Interviewer: The target is a nuclear transport factor 2 family protein from Nocardia.

Target sequence: MRTISPVLTAWRTGGTDALAATVADSVVFSSPVTDYRGREAALHILATIGEVIEDPTLIEQQKSETTTFSRFVASLGGEELHGILHEERDPTGRLVHITLFLRPFAVLRTAIAAMRTRLERSLPPARPE

Starting minibinder: PSEEDKELVAALQQNLAKALRGMNAKQKKFVLSFFKEFHFSEDIRERFDDVIENVEKLTYEEIISFANEALNSLLYQ

The two are predicted to dock like this:
Amino acid sequence: MRTISPVLTAWRTGGTDALAATVADSVVFSSPVTDYRGREAALHILATIGEVIEDPTLIEQQKSETTTFSRFVASLGGEELHGILHEERDPTGRLVHITLFLRPFAVLRTAIAAMRTRLERSLPPARPE
Amino acid sequence: PSEEDKELVAALQQNLAKALRGMNAKQKKFVLSFFKEFHFSEDIRERFDDVIENVEKLTYEEIISFANEALNSLLYQ
Repeated sequence: MRTISPVLTAWRTGGTDALAATVADSVVFSSPVTDYRGREAALHILATIGEVIEDPTLIEQQKSETTTFSRFVASLGGEELHGILHEERDPTGRLVHITLFLRPFAVLRTAIAAMRTRLERSLPPARPE
Repeated sequence: PSEEDKELVAALQQNLAKALRGMNAKQKKFVLSFFKEFHFSEDIRERFDDVIENVEKLTYEEIISFANEALNSLLYQ
């Protein structure tokens, strides 16, 4: 396997420095609930997700020249969850759009609540409505 | 259904539609197979199988129409 997802790698290593070098200034992260635009907002949300989910493990990938789809399994509060990361690159190889899908629906609700709590405690970057 | 669940389903529908727009058949099957494993009724799971099997024959609009119907059903379980 030549390339692992930059987002999964950041989550597994607990740091976003390498991910920050990979994303474009104009990156958009499409979370399950809303979009986060720009490097700072996207990285903050992605790092926070990495604190909420536990032990994300790659199951399967499909790659093309400019896209990577990574299906993974993880845990949240003892519950198993599954996700897909869709990572899209521009011609220079930088990430311009990242989409996360999570299932099952009940665990997705739990993840959203955990995210909300963490973001309310921190100084989150500004984002549009 | 709660307003929060409705908003979540709407976001899922919107994000899935955006993701599928530029995909080839193999990528569509990959994503749709992931979504099939949401806790849907047996009827909807069978329809997922039909859509996945026939993904090359279906238009984007037909696939999205089904996906939206399936995701809406999560509100009424």

Designer: The structures and binding outcomes here are all computational predictions, and none has been measured experimentally.

Interviewer: What does F35Y, in the binder's second helix, do?

Designer: It is expected to give a weaker binder. Either ring rests against target Phe101, but binder Asn15 and Leu16 lose touch with that residue, so the added hydroxyl may disturb nearby packing. Phe35 stays.

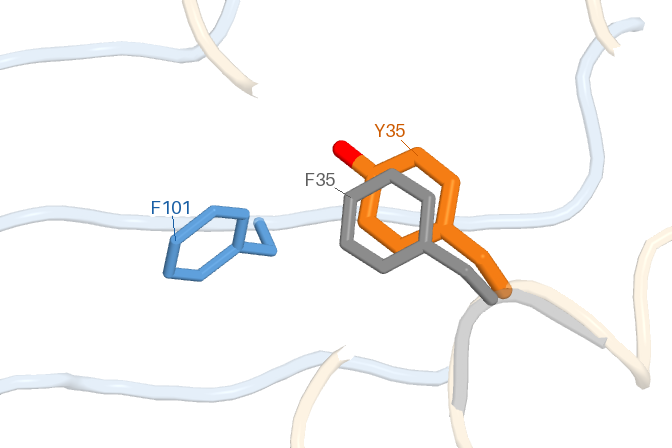
F35Y beside target Phe101, with the old side chain gray, the new one orange and the target blue. Only one of the repeated predictions is pictured each time, with dashes for its possible hydrogen bonds; the text counts only contacts that most of the models share.

Interviewer: And N54G, in the third helix?

Designer: Predicted binding is about the same. Neither asparagine nor glycine makes a lasting contact with the target, and the starting design remains the current lead.

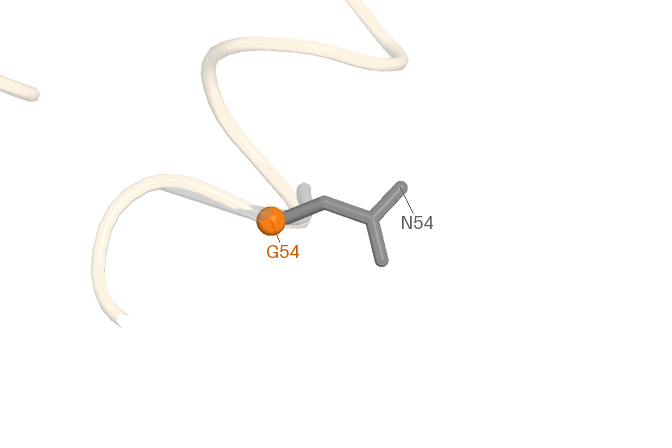
N54G, with no target residue close enough to draw.

Interviewer: What about F34P, in the second helix?

Designer: A much weaker binder is expected, so Phe34 stays. Its ring lies against target Arg71, His82, Gly83, Ile84, Phe101, Leu102 and Arg103. Proline reaches only Ile84 and Arg103, and may also strain the helix.

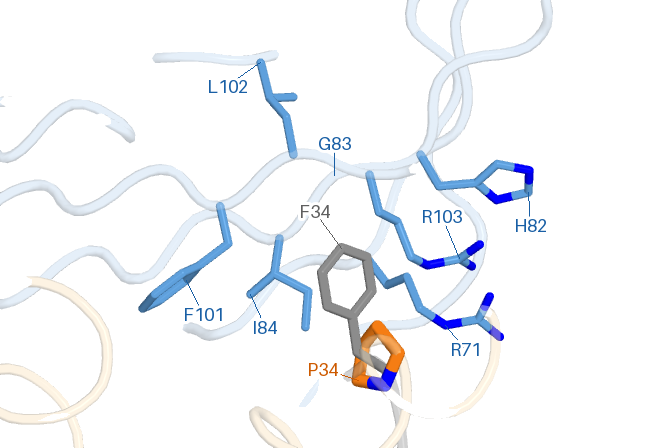
F34P with target His82, Ile84, Phe101 and Arg103.

Interviewer: How does F38E, in the loop after that helix, fare?

Designer: This is expected to be a stronger binder and becomes the current lead. Glutamate keeps phenylalanine's contacts with target Arg103 and Phe105, adds Pro104, and hydrogen-bonds to the Phe105 backbone. Binder Glu37 also gains salt bridges to target Arg71 and Arg103, while binder Leu74 meets target Phe105. An acid plausibly suits this arginine-rich area, though the benefit may be indirect.

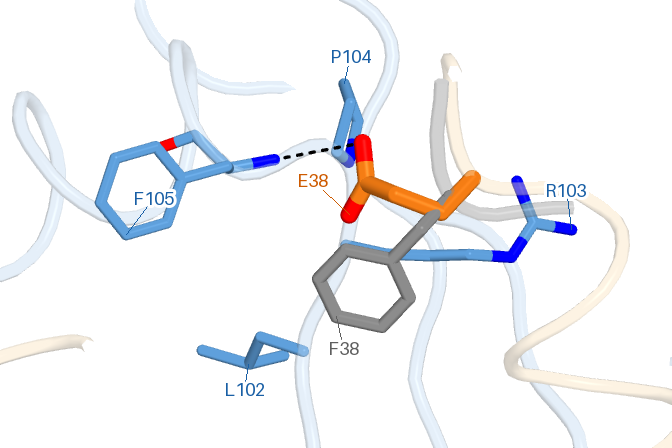
F38E with target Arg103, Pro104 and Phe105.

Interviewer: What happens with D5F, in the first helix?

Designer: Expected binding hardly changes, so Asp5 stays. Aspartate touches target Phe105 and forms a salt bridge with Arg109, whereas phenylalanine simply leans on Arg109. That charge pair seems replaceable.

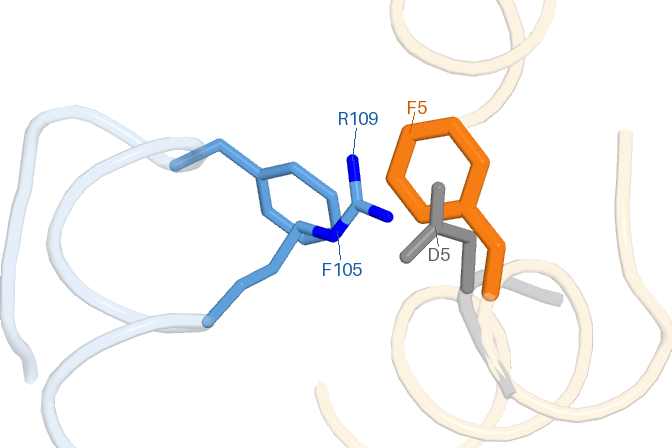
D5F with target Phe105 and Arg109.

Interviewer: And the trial with F34K?

Designer: It is expected to be a far weaker binder than the current lead. Lysine pairs with target Glu60, but sits near positively charged Arg71 and gives up the ring's contacts with His82, Gly83, Phe101 and Leu102. The new salt bridge apparently cannot make up for lost packing.

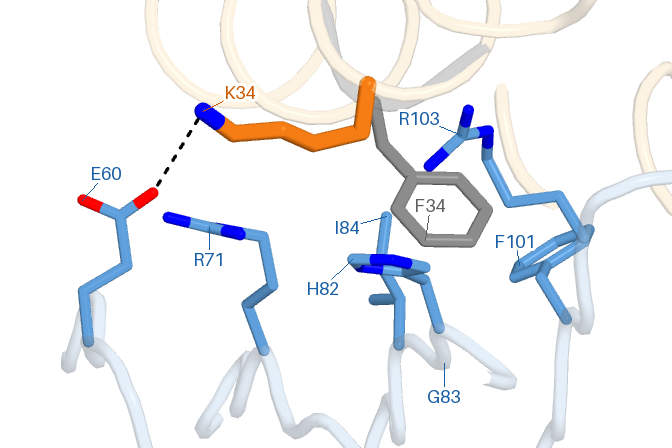
F34K with target Glu60, Arg71, Ile84 and Phe101.

Interviewer: What does Q27L do in the second helix?

Designer: The prediction is essentially unchanged, and Gln27 stays. Leucine cannot make glutamine's hydrogen bond to target Thr67, but still touches Phe69 and adds Gln62. The gains and losses may cancel.

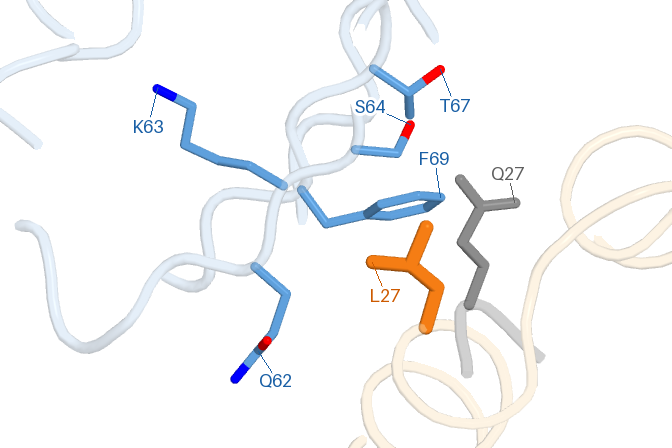
Q27L with target Gln62, Thr67 and Phe69.

Interviewer: How about F34I?

Designer: A weaker binder is expected, so the mutation is dropped. Isoleucine touches target Arg71 and Ile84 but misses His82, Gly83, Phe101 and Leu102, which the ring reaches. Being hydrophobic appears insufficient without phenylalanine's size and flat shape.

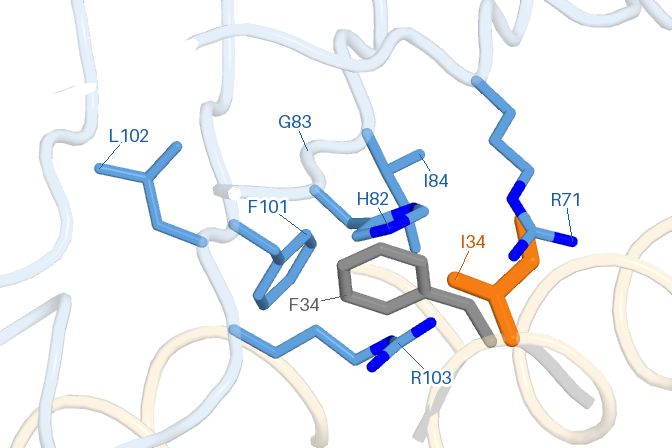
F34I with target Arg71, His82, Ile84 and Phe101.

Interviewer: What comes of E37D, at the end of the second helix?

Designer: Binding is predicted to be comparable, and Glu37 stays. The shorter acid keeps the salt bridge to target Arg103 but not the one to Arg71. Binder Glu38 also loses its hold on target Pro104 and Phe105, suggesting those contacts alone don't explain the gain from F38E.

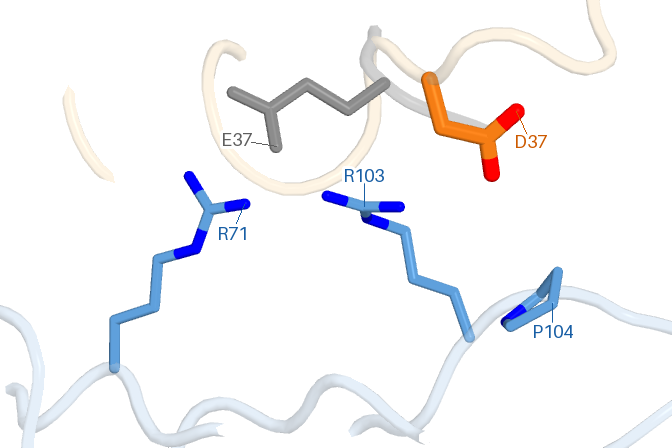
E37D with target Arg71, Arg103 and Pro104.

Interviewer: And F34Q?

Designer: That design is expected to be a much weaker binder and is set aside. Glutamine meets target Arg71 and Ile84, but loses most of the ring's packing. The backbone hydrogen bond to target Arg103 survives, as it does with proline, lysine and isoleucine, which points to the side chain as what matters.

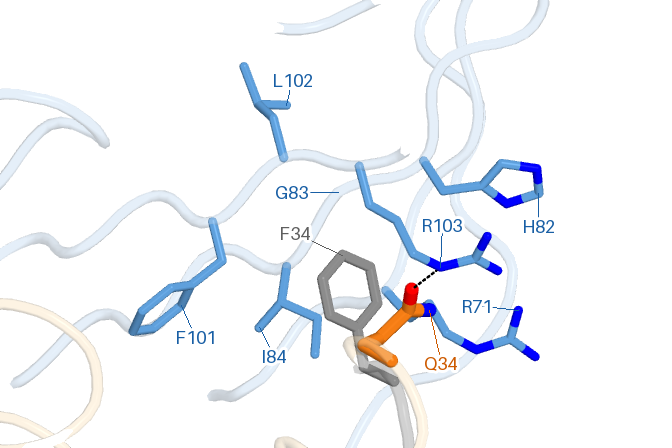
F34Q with target Arg71, Ile84, Phe101 and Arg103.

Interviewer: What does E37Y do?

Designer: It makes for a weaker predicted binder, so Glu37 remains. Tyrosine lies against target Arg103, but the salt bridges to it and Arg71 disappear. Binder Glu38 loses the same contacts as with the tolerated aspartate, so the missing charge pair with target Arg103 is the likelier cause.

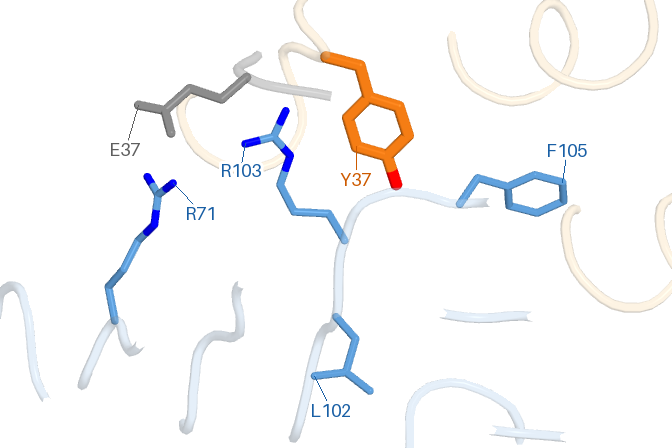
E37Y with target Arg71, Arg103 and Phe105.

Interviewer: How does the loop mutation H39V turn out?

Designer: No real change in binding is expected, and His39 stays. Histidine rests on target Pro104 while valine only grazes it, so this contact probably contributes little.

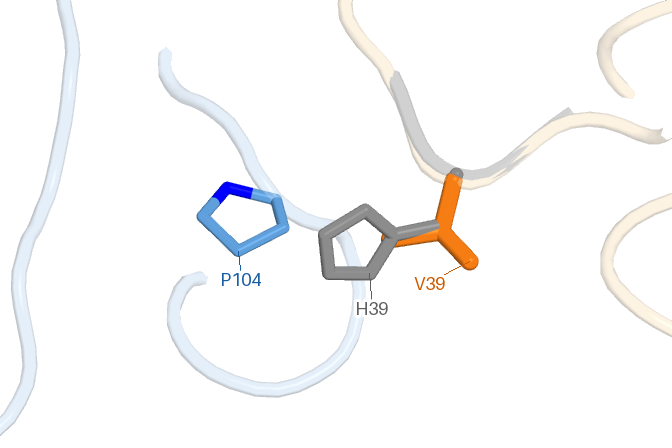
H39V with target Pro104.

Interviewer: What about E4K, in the first helix?

Designer: It is expected to bind about as well as the current lead, which keeps Glu4. A salt bridge with target Arg116 gives way to neighboring positive charges. That would normally be unfavorable, and the contacts don't explain why it is tolerated.

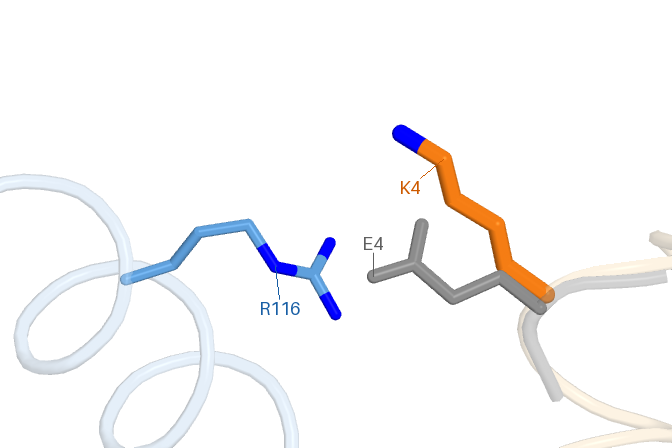
E4K with target Arg116.

Interviewer: And N15Q, in the same helix?

Designer: A stronger binder is expected, and this becomes the current lead, with F38E carried along. Asparagine hydrogen-bonds to the backbone of target Ser31. Glutamine keeps that bond, adds another to the Leu100 backbone and lies against Phe101. Its extra methylene probably supplies the reach, outweighing contacts lost by binder Glu4, Ala11 and Leu16.

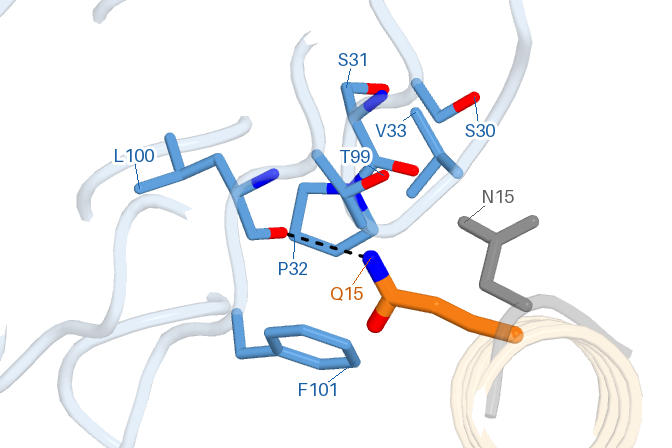
N15Q with target Ser31, Leu100 and Phe101.

Interviewer: What happens with K26L, in the second helix?

Designer: Predicted binding holds level, so Lys26 stays. Both side chains touch target Gln62, which suggests the charge is not needed there.

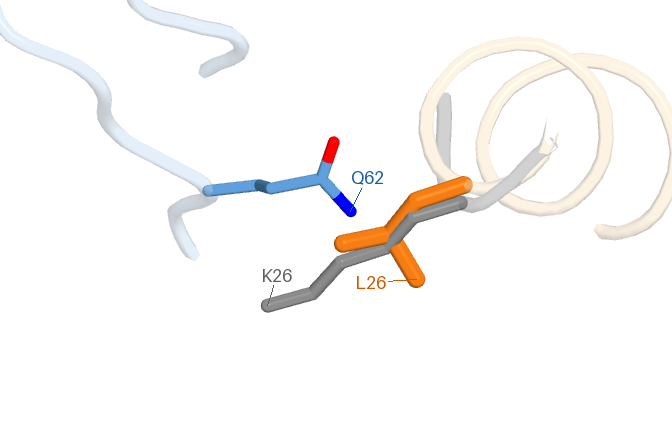
K26L with target Gln62.

Interviewer: How about F30L, a turn further along?

Designer: It is expected to be neither stronger nor weaker, and Phe30 stays. Leucine keeps the contacts with target Gln62, Phe69 and Ile84 while losing Glu60 and Arg71. A smaller hydrophobic side chain seems enough to cover the nonpolar part of this patch.

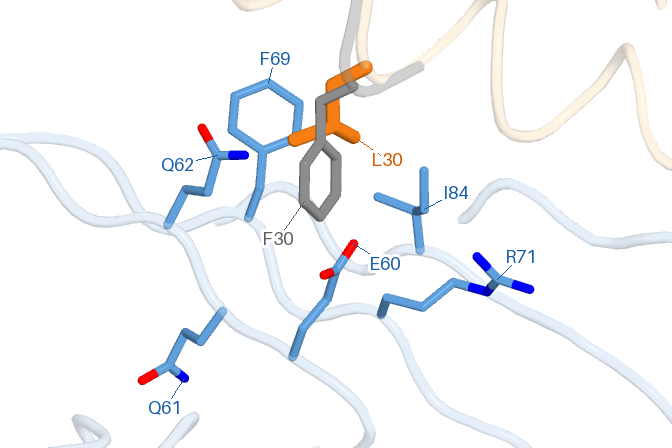
F30L with target Glu60, Gln62, Phe69, Arg71 and Ile84.

Interviewer: And A11K, in the first helix?

Designer: Similar binding is expected, so Ala11 stays. Alanine only brushes target Pro32 and Val33, whereas lysine settles against Val33 and hydrogen-bonds to its backbone. The added contacts bring no evident benefit, perhaps because fixing a flexible side chain in place has a cost.

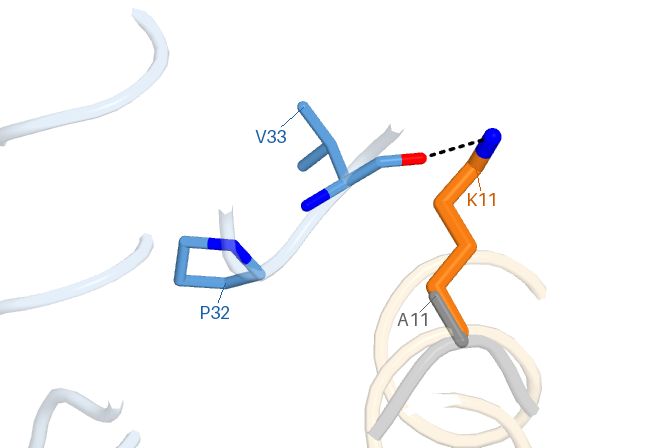
A11K with target Pro32 and Val33.

Interviewer: Which design comes out best overall?

Designer: The one carrying F38E and N15Q. It is expected to be a much stronger binder than the starting design, and its interface is modeled with confidence.

Final sequence: PSEEDKELVAALQQQLAKALRGMNAKQKKFVLSFFKEEHFSEDIRERFDDVIENVEKLTYEEIISFANEALNSLLYQ

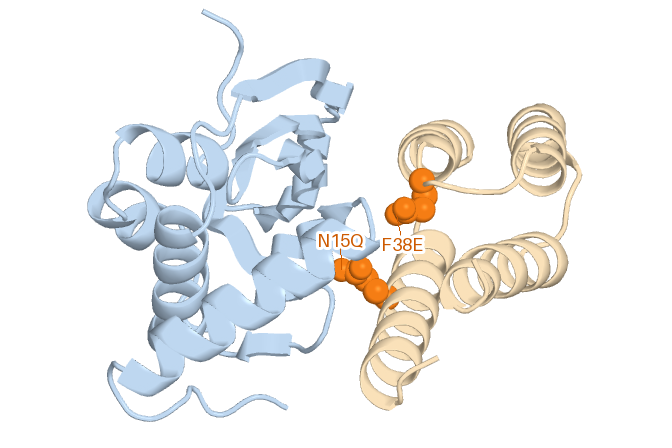
The final complex, with the target pale blue, the binder pale orange and the N15Q and F38E side chains as orange spheres.

Interviewer: What does this target want from a binder?

Designer: The predictions favor phenylalanine at binder position 34, spanning the target strands around Ile84 and Phe101. They favor glutamine at 15, reaching the backbone of target Ser31 and Leu100, an acid at 37 to pair with target Arg103, and glutamate over phenylalanine at 38. Position 30 accepts phenylalanine or leucine against target Phe69 and Ile84. Binder Leu8, Val9 and Leu12 cover the hydrophobic patch around target Phe105, though no trial tests them.

They argue against proline, lysine, glutamine or even isoleucine at binder position 34, and against tyrosine at 35 or 37. The mutations tried at 4, 5, 11, 26, 27, 39 and 54 leave predicted binding about the same, so a contact gained or lost is not enough by itself to judge a design.